The binder covered a largely hydrophobic surface of CbiX, a cobalamin biosynthesis protein from Marinobacter, where helices and loops formed a greasy patch bordered by charged side chains. All structures and binding effects described here were computed, and none was measured in a laboratory.

Target sequence: MTQPHQIILLAHGSSDARWCETFEKLAEPTVESIENAAIAYMELAEPSLDTIVNRAKGQGVEQFTVVPLFLAAGRHLRKDVPAMIERLEAEHGVTIRLAEPIGKNPRLGLAIRDVVKEELERSEH

Starting minibinder, 80 residues: MNELLEALAYFAVASFDNEELRRKLAEAFRKVFEKFSSEKVLKLFSIIAYLARVAESDDEDYIIRKGEKGIRILEELASQ

Modelled complex:
């Protein structure tokens, strides 16, 4: 069955290529295991959000979910991203849902707890 | 497990709108991770949480001042 839904992992972008490389490595398990998942950058790097939406629409995709790879919602995420999404929806005739930033996901808190537990076990001298 | 801490650090830095501050914070974290030790784990979680809170502010002068304080703390941690 065709999956008409594109997942977009959104990063801020950076003029420092090492930063983009790091985000791409973090996204690799998702992009490699989920066929309709891709990274996009808000600024300073390619591909942009517009590039990914336009490409996927050309393949018949009309439903998108943007997952911000942010710990917190600064002004860009609160203002610029919603405005960009509204513009892209109107321009391409698609539906784009903005998910909570990954930092708000309770599964992240569980991962942090597990790391702390491991460190406590290592320090039992 | 420093991979999770690195991801969290980058997600926190990505929360800042100011590119120059993002670049400085990223470099400071990179120095810490070059000399990573498990003794630094709890301090790193604390600094990351602090920065995430700073990035949520609407006051740009506050963000810059507190972000630069974060850089100094990271640089001291990297020297250990």
């Amino acid at each position: 069955m065709t999956q008409p839904h594109q997942i977009i992992l959104l990063a801020h972008g950076s003029s420092d290529a090492r930063w983009c490389e790091t985000f791409e490595k973090l996204a690799e398990p998702t992009v490699e295991s989920i066929e309709n998942a891709a990274i996009a950058y808000m600024e300073l790097a390619e591909p942009s959000l517009d590039t990914i939406v336009n490409r996927a629409k050309g393949q018949g995709v009309e439903q998108f979910t943007v997952v911000p790879l942010f710990l917190a919602a600064g002004r860009h995420l609160r203002k610029d991203v919603p405005a960009m999404i509204e513009r892209l929806e109107a321009e391409h005739g698609v539906t784009i849902r903005l998910a909570e930033p990954i930092g708000k996901n309770p599964r992240l808190g569980l991962a942090i707890r597990d790391v702390v537990k491991e460190e406590l076990e290592r320090s039992e001298h | 497990m420093n991979e999770l801490l690195e991801a969290l650090a980058y997600f926190a830095v990505a929360s800042f709108d100011n590119e120059e501050l993002r670049r400085k914070l990223a470099e400071a974290f990179r120095k810490v991770f070059e000399k990573f030790s498990s003794e630094k784990v709890l301090k790193l979680f604390s600094i990351i949480a602090y920065l995430a809170r700073v990035a949520e502010s609407d006051d740009e002068d506050y963000i810059i001042r507190k972000g630069e304080k974060g850089i100094r703390i990271l640089e001291e941690l990297a020297s250990q």

The binder's first helix lay against the target's Leu69–Ala72 loop and two helical patches, one including target Trp19 and Phe23, the other target Ile112 and Val115. Each variant was compared with its parent, the best design up to that point. Residues belong to the binder unless identified as the target's.

## Positions 41 and 60

Consider Val41His+Glu60Trp, which left predicted binding about the same. In helix 3, Val41 had touched target Glu119, and in helix 4, Glu60 had formed a salt bridge with target Arg75. Neither replacement held a lasting contact, suggesting that both interactions were dispensable. The parent was kept.

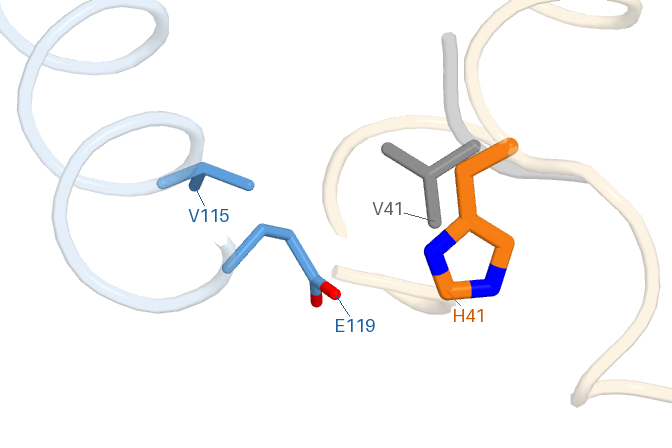
Val41His, with the old side chain gray, the new one orange, and target Val115 and Glu119 blue. Only one of the repeated predictions is pictured each time, with dashes for its possible hydrogen bonds; some don't hold up in repeat predictions, and the text doesn't count them.

## Positions 12 and 15

Variant Ala12Ser+Ser15Thr behaved like its parent in the predictions and was not adopted. These conservative helix 1 mutations preserved the contacts: Ser12 still touched target Leu71, and Thr15, retaining a hydroxyl, still hydrogen-bonded to the backbone of target Leu71 and Ala72.

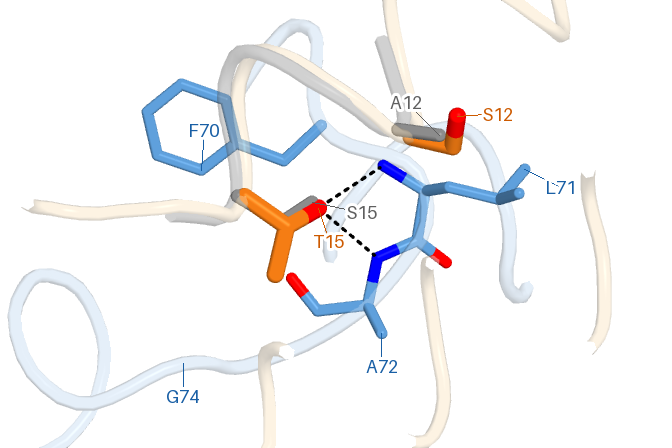
Ala12Ser+Ser15Thr beside target Phe70, Leu71 and Ala72.

## Positions 41 and 52

For Val41Tyr+Ala52Tyr, the computed result was a loss of binding. The original helix 3 residues had rested against target Glu119 and Leu71, respectively. Two bulky rings may have crowded the interface, but the variant could not be placed reliably on the target.

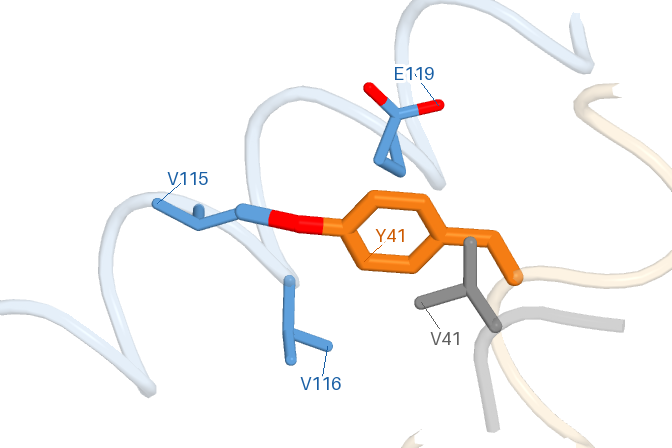
Val41Tyr with target Val115, Val116 and Glu119.

## Positions 10 and 11

The takeaway for Tyr10Trp+Phe11Val was that predicted binding held steady. Trp10 gave up target Trp19, and the smaller Val11 no longer reached target Phe23 or Leu26. Val11 retained its loop packing and the backbone hydrogen bond with target Leu71, which may have sufficed. The parent remained.

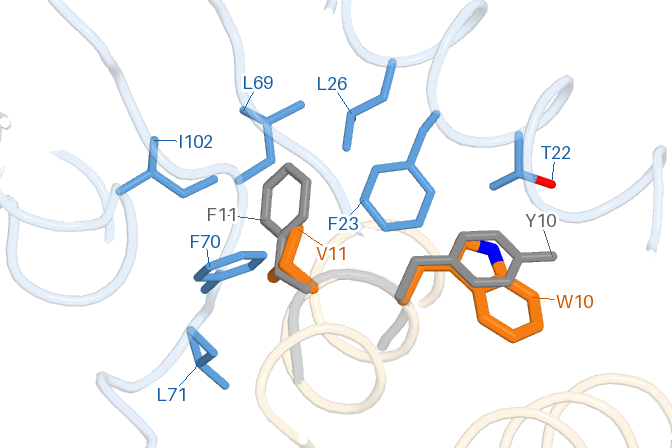
Tyr10Trp+Phe11Val among target Phe23, Leu26, Phe70 and Leu71.

## Positions 19 and 55

Consider Glu19Gln+Ala55Asn, which worsened modelled binding. Glu19 in helix 2 had contacted target Leu44, while Ala55 in helix 3 had only grazed target Gly74. No dependable complex emerged, so the cause remained unclear.

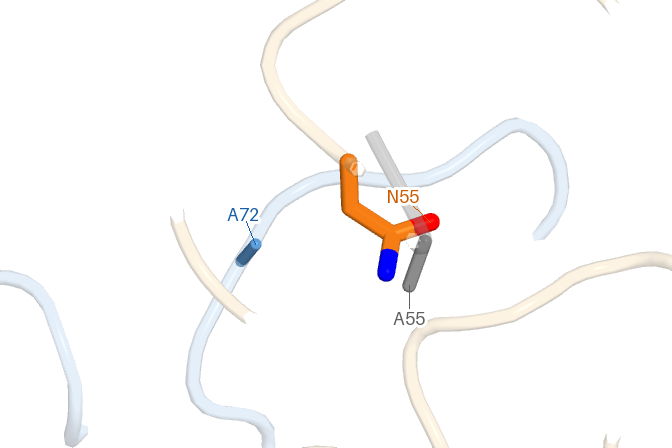
Ala55Asn near target Ala72.

## Positions 10 and 22

Variant Tyr10Lys+Arg22Asp was predicted to be a compromised binder, with uncertain placement. Tyr10 had lain against target Trp19, Thr22 and Phe23. Arg22, in helix 2, had hydrogen-bonded to target His12 and paired with target Glu43. Aspartate could repel that glutamate, although the charge reversal was not tested alone.

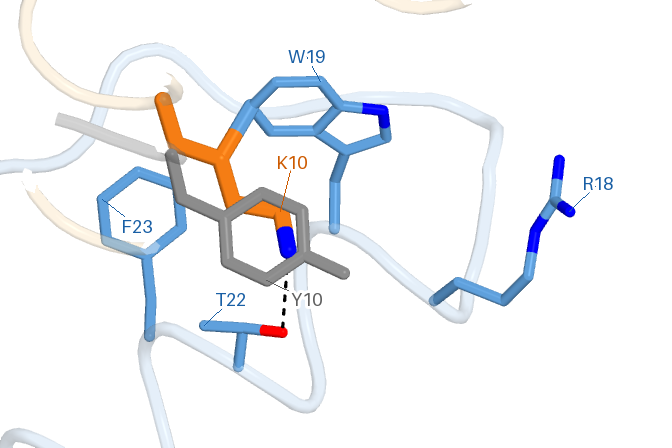
Tyr10Lys with target Trp19, Thr22 and Phe23.

## Positions 4 and 11

For Leu4Phe+Phe11Met, the result was a gain in predicted binding. The larger Phe4 added target Ile112 to its contacts with target Ala111 and Val115. Flexible Met11 preserved the old ring's hydrophobic partners and the backbone bond to target Leu71. Elsewhere, Glu3 gained a salt bridge to target Lys25, while Asp17 lost a hydrogen bond to target His76. Fuller hydrophobic packing plausibly helped, and this variant became the parent.

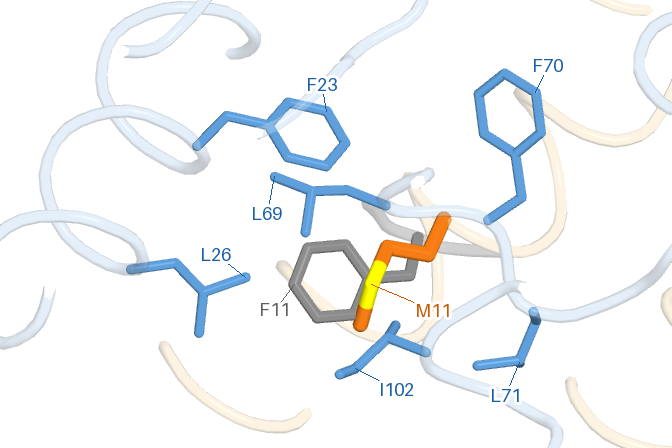
Phe11Met among target Phe23, Leu69, Phe70 and Leu71.

## Positions 6 and 58

The takeaway for Glu6Ile+Asp58Met was that computed binding hardly changed. Ile6 settled against target Thr22, which glutamate had only brushed, while the loop mutation at 58 removed a salt bridge to target Arg78. The effects may have cancelled, or both may have been small. Neither mutation was kept.

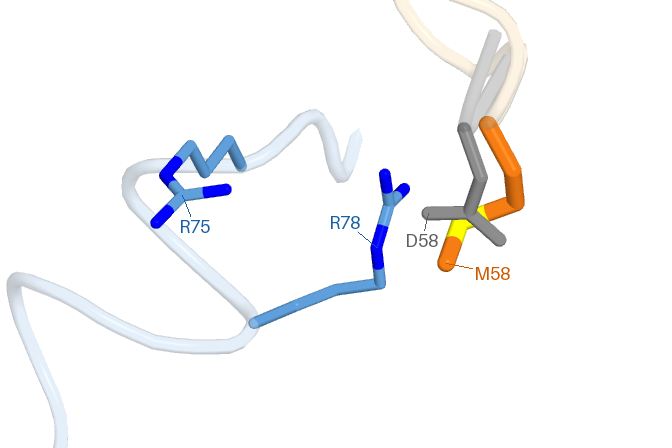
Asp58Met beside target Arg75 and Arg78.

## Positions 8 and 15

Consider Leu8His+Ser15Val, which left expected binding level and was set aside. His8 retained target Leu108 and Ile112 and added target Leu71. Lacking a hydroxyl, Val15 lost the hydrogen bonds to the target loop but gained contact with target Phe70. New packing may have compensated.

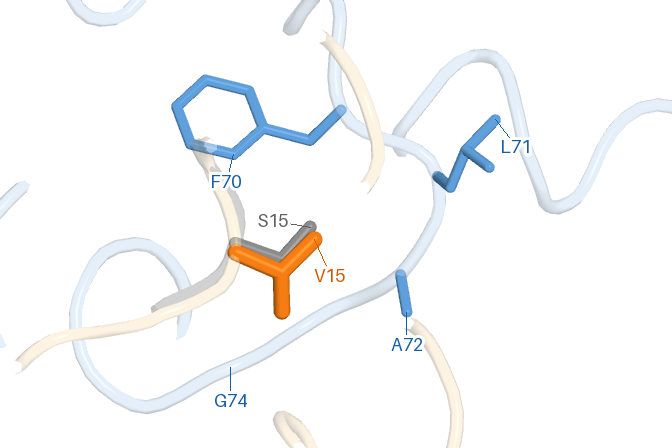
Ser15Val against target Phe70, Leu71 and Ala72.

## Positions 3 and 7

Variant Glu3Tyr+Ala7Thr was modelled as equivalent to the parent, which stayed. Tyr3 exchanged the salt bridge with target Lys25 for simple packing. Thr7 touched target Thr22 as well as Leu26, while Met11 lost the latter contact, an apparently even trade.

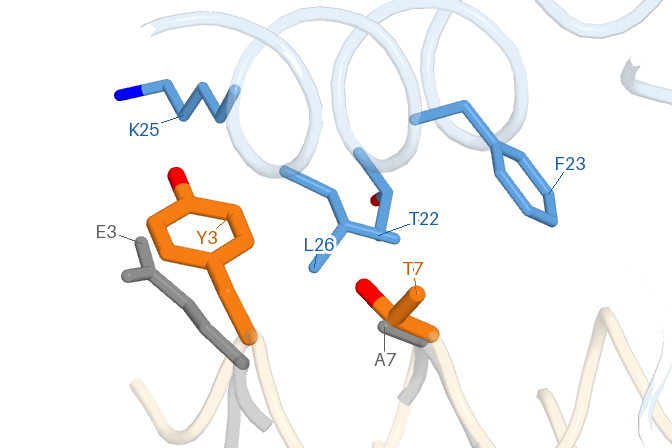
Glu3Tyr+Ala7Thr beside target Thr22, Lys25 and Leu26.

## Positions 10 and 36

When Tyr10Lys+Phe36Tyr was examined, predicted binding showed a gain. Lysine combines a long hydrocarbon stem with a polar tip, and Lys10 kept tyrosine's packing against target Trp19 and Phe23 while adding a hydrogen bond to target Thr22. Loop residue 36 had no persistent target contact before or after. Ser57 gained a backbone hydrogen bond to target Arg78, and Glu3 lost its salt bridge.

Both mutations were carried forward. Lysine's acceptance here pointed to Arg22Asp as the likelier cause of the earlier loss.

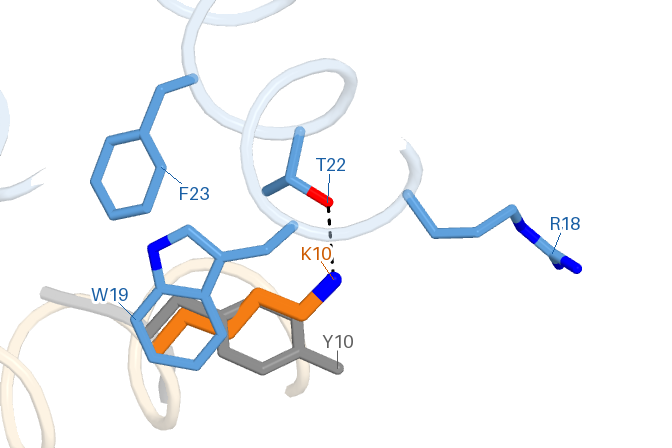
Tyr10Lys with target Arg18, Trp19, Thr22 and Phe23.

## Positions 11 and 17

The takeaway for Met11Gly+Asp17His was that predicted binding deteriorated sharply. Gly11 kept the backbone bond but lost all packing against target Phe23, Leu69, Phe70 and Leu71, probably leaving a cavity. In the loop after helix 1, His17 forfeited the salt bridge to target Arg75. Either loss could have contributed.

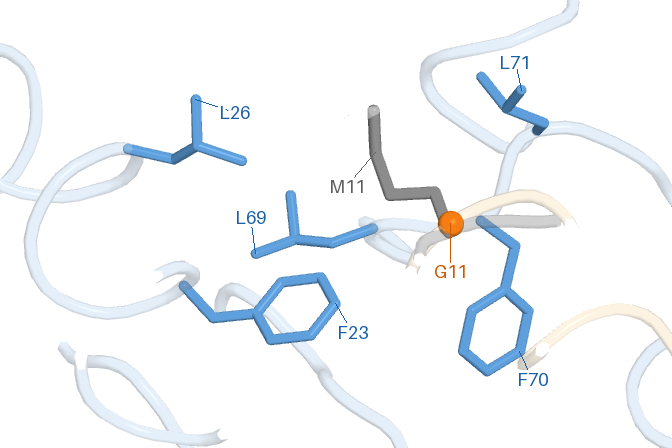
Met11Gly among target Phe23, Leu69, Phe70 and Leu71.

## Positions 11 and 14

Consider Met11Ile+Ala14Asn, which weakened computed binding. Branched Ile11 traded target Phe23 and Leu69 for target Leu26 and Ile102. Whereas Ala14 had touched only target Phe70, Asn14 reached further and hydrogen-bonded to the backbone of target His12 and Leu69. Burying a larger, polar group may have cost more than those bonds returned.

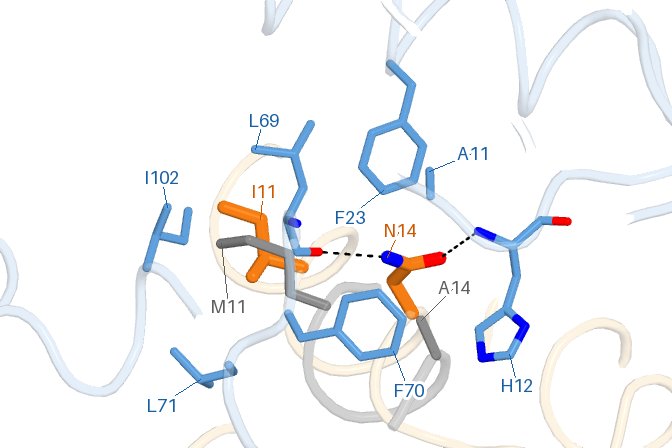
Met11Ile+Ala14Asn with target His12, Phe23, Leu69 and Phe70.

## Positions 4 and 7

Variant Phe4Tyr+Ala7Leu behaved as a poorer binder in the calculations. Tyr4 kept target Val115 but lost target Ile112, and Leu7 merely retained target Leu26. Nearby, Leu8 lost target Leu108. The hydroxyl may have suited this nonpolar patch badly, or the added bulk may have shifted helix 1.

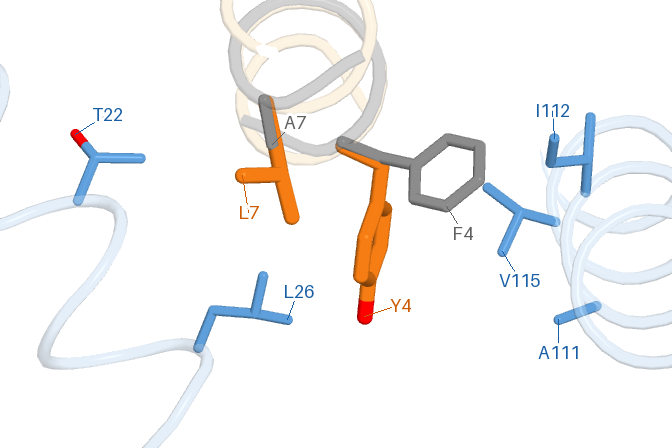
Phe4Tyr+Ala7Leu with target Leu26, Ile112 and Val115.

## Positions 4 and 13

For Phe4Ile+Val13Arg, the result was a large loss of predicted binding. Phe4 had covered target Ile112 and Val115, and Val13 had touched target Trp19. Removing a ring and introducing a long, charged side chain could have disturbed both patches, but no trustworthy arrangement was obtained to show this.

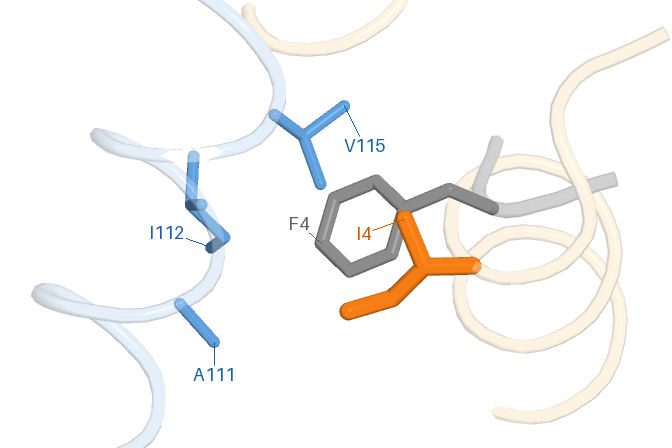
Phe4Ile beside target Ala111, Ile112 and Val115.

## Positions 14 and 45

The takeaway for Ala14Gly+Phe45Glu was that predicted binding improved greatly. Alanine had pressed against target Phe70, whereas Gly14 only skimmed it. In helix 3, Glu45 retained phenylalanine's contacts with target Ile112 and Val116, presumably through its methylene groups.

Phe4 gained target Leu108, Leu8 gained target Leu71, and Asn2 hydrogen-bonded to target Glu119, although Met1 and Ala7 lost contacts. Removing a methyl group may have let helix 1 seat better, but neither mutation was isolated. This variant became the parent.

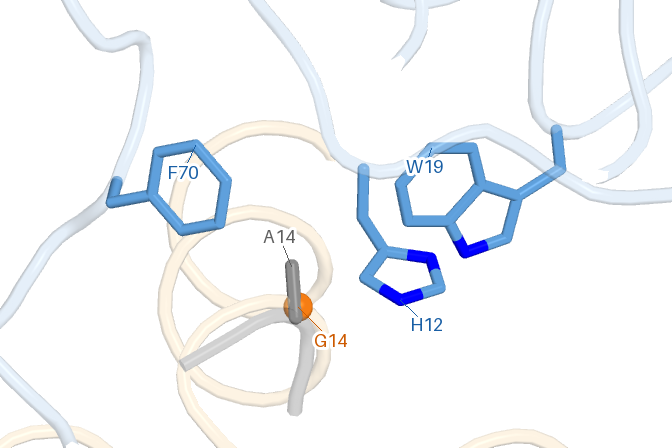
Ala14Gly near target His12, Trp19 and Phe70.

## Positions 4 and 14

Consider Phe4Leu+Gly14Ala, which made modelled binding far worse. Both mutations restored starting residues. Leu4 lost target Leu108 and Ile112, Ala14 again met target Phe70, and Arg22 lost its salt bridge to target Glu43. The decline supported the importance of Phe4, Gly14 or both.

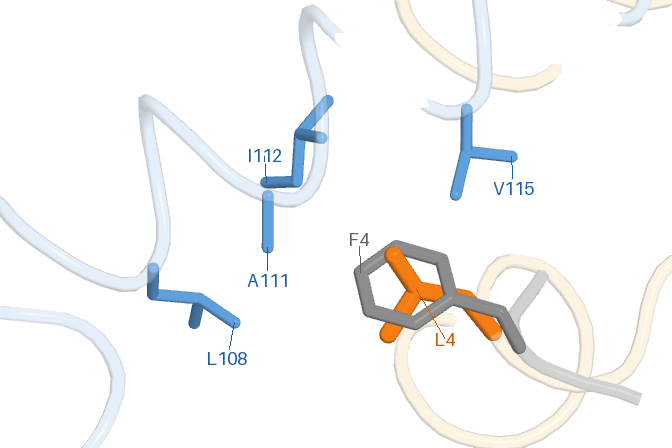
Phe4Leu with target Leu108, Ala111, Ile112 and Val115.

## The resulting design

The best design carried Leu4Phe+Tyr10Lys+Phe11Met+Ala14Gly+Phe36Tyr+Phe45Glu. It was predicted to bind far better than the start, with a confidently modelled interface.

Final sequence: MNEFLEALAKMAVGSFDNEELRRKLAEAFRKVFEKYSSEKVLKLESIIAYLARVAESDDEDYIIRKGEKGIRILEELASQ

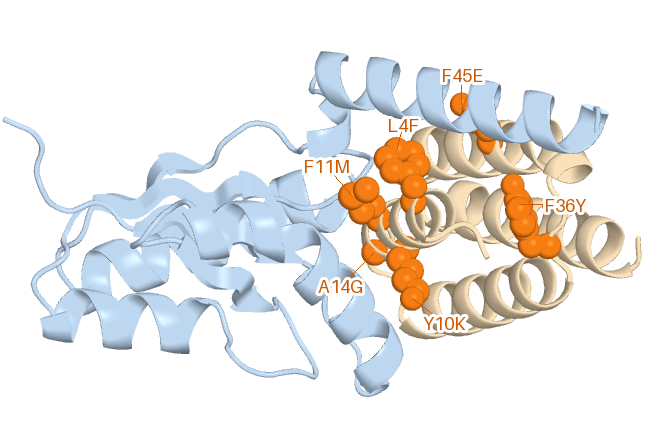
The final complex, with the target pale blue, the binder pale orange and mutated side chains as orange spheres.

The predictions favored an interface carried by helix 1. Phenylalanine at 4 covered target Leu108, Ala111, Ile112 and Val115, supported by Leu8. Position 11 suited a hydrophobic side chain against the target loop, with methionine in the best design. Lysine at 10 combined packing with a hydrogen bond, and position 14 appeared best left as glycine. Around this core, Arg22 paired with target Glu43, Asp17 paired with target Arg75, and Asn2, Tyr36 and Ser38 hydrogen-bonded to target Glu119. The salt bridges from positions 58 and 60 seemed more expendable.

Because mutations came in pairs, individual preferences remained inferences. Within that limit, the predictions argued against aliphatic residues or tyrosine at 4, glycine at 11, added bulk at 14, charge reversal at 22, and tyrosines at both 41 and 52.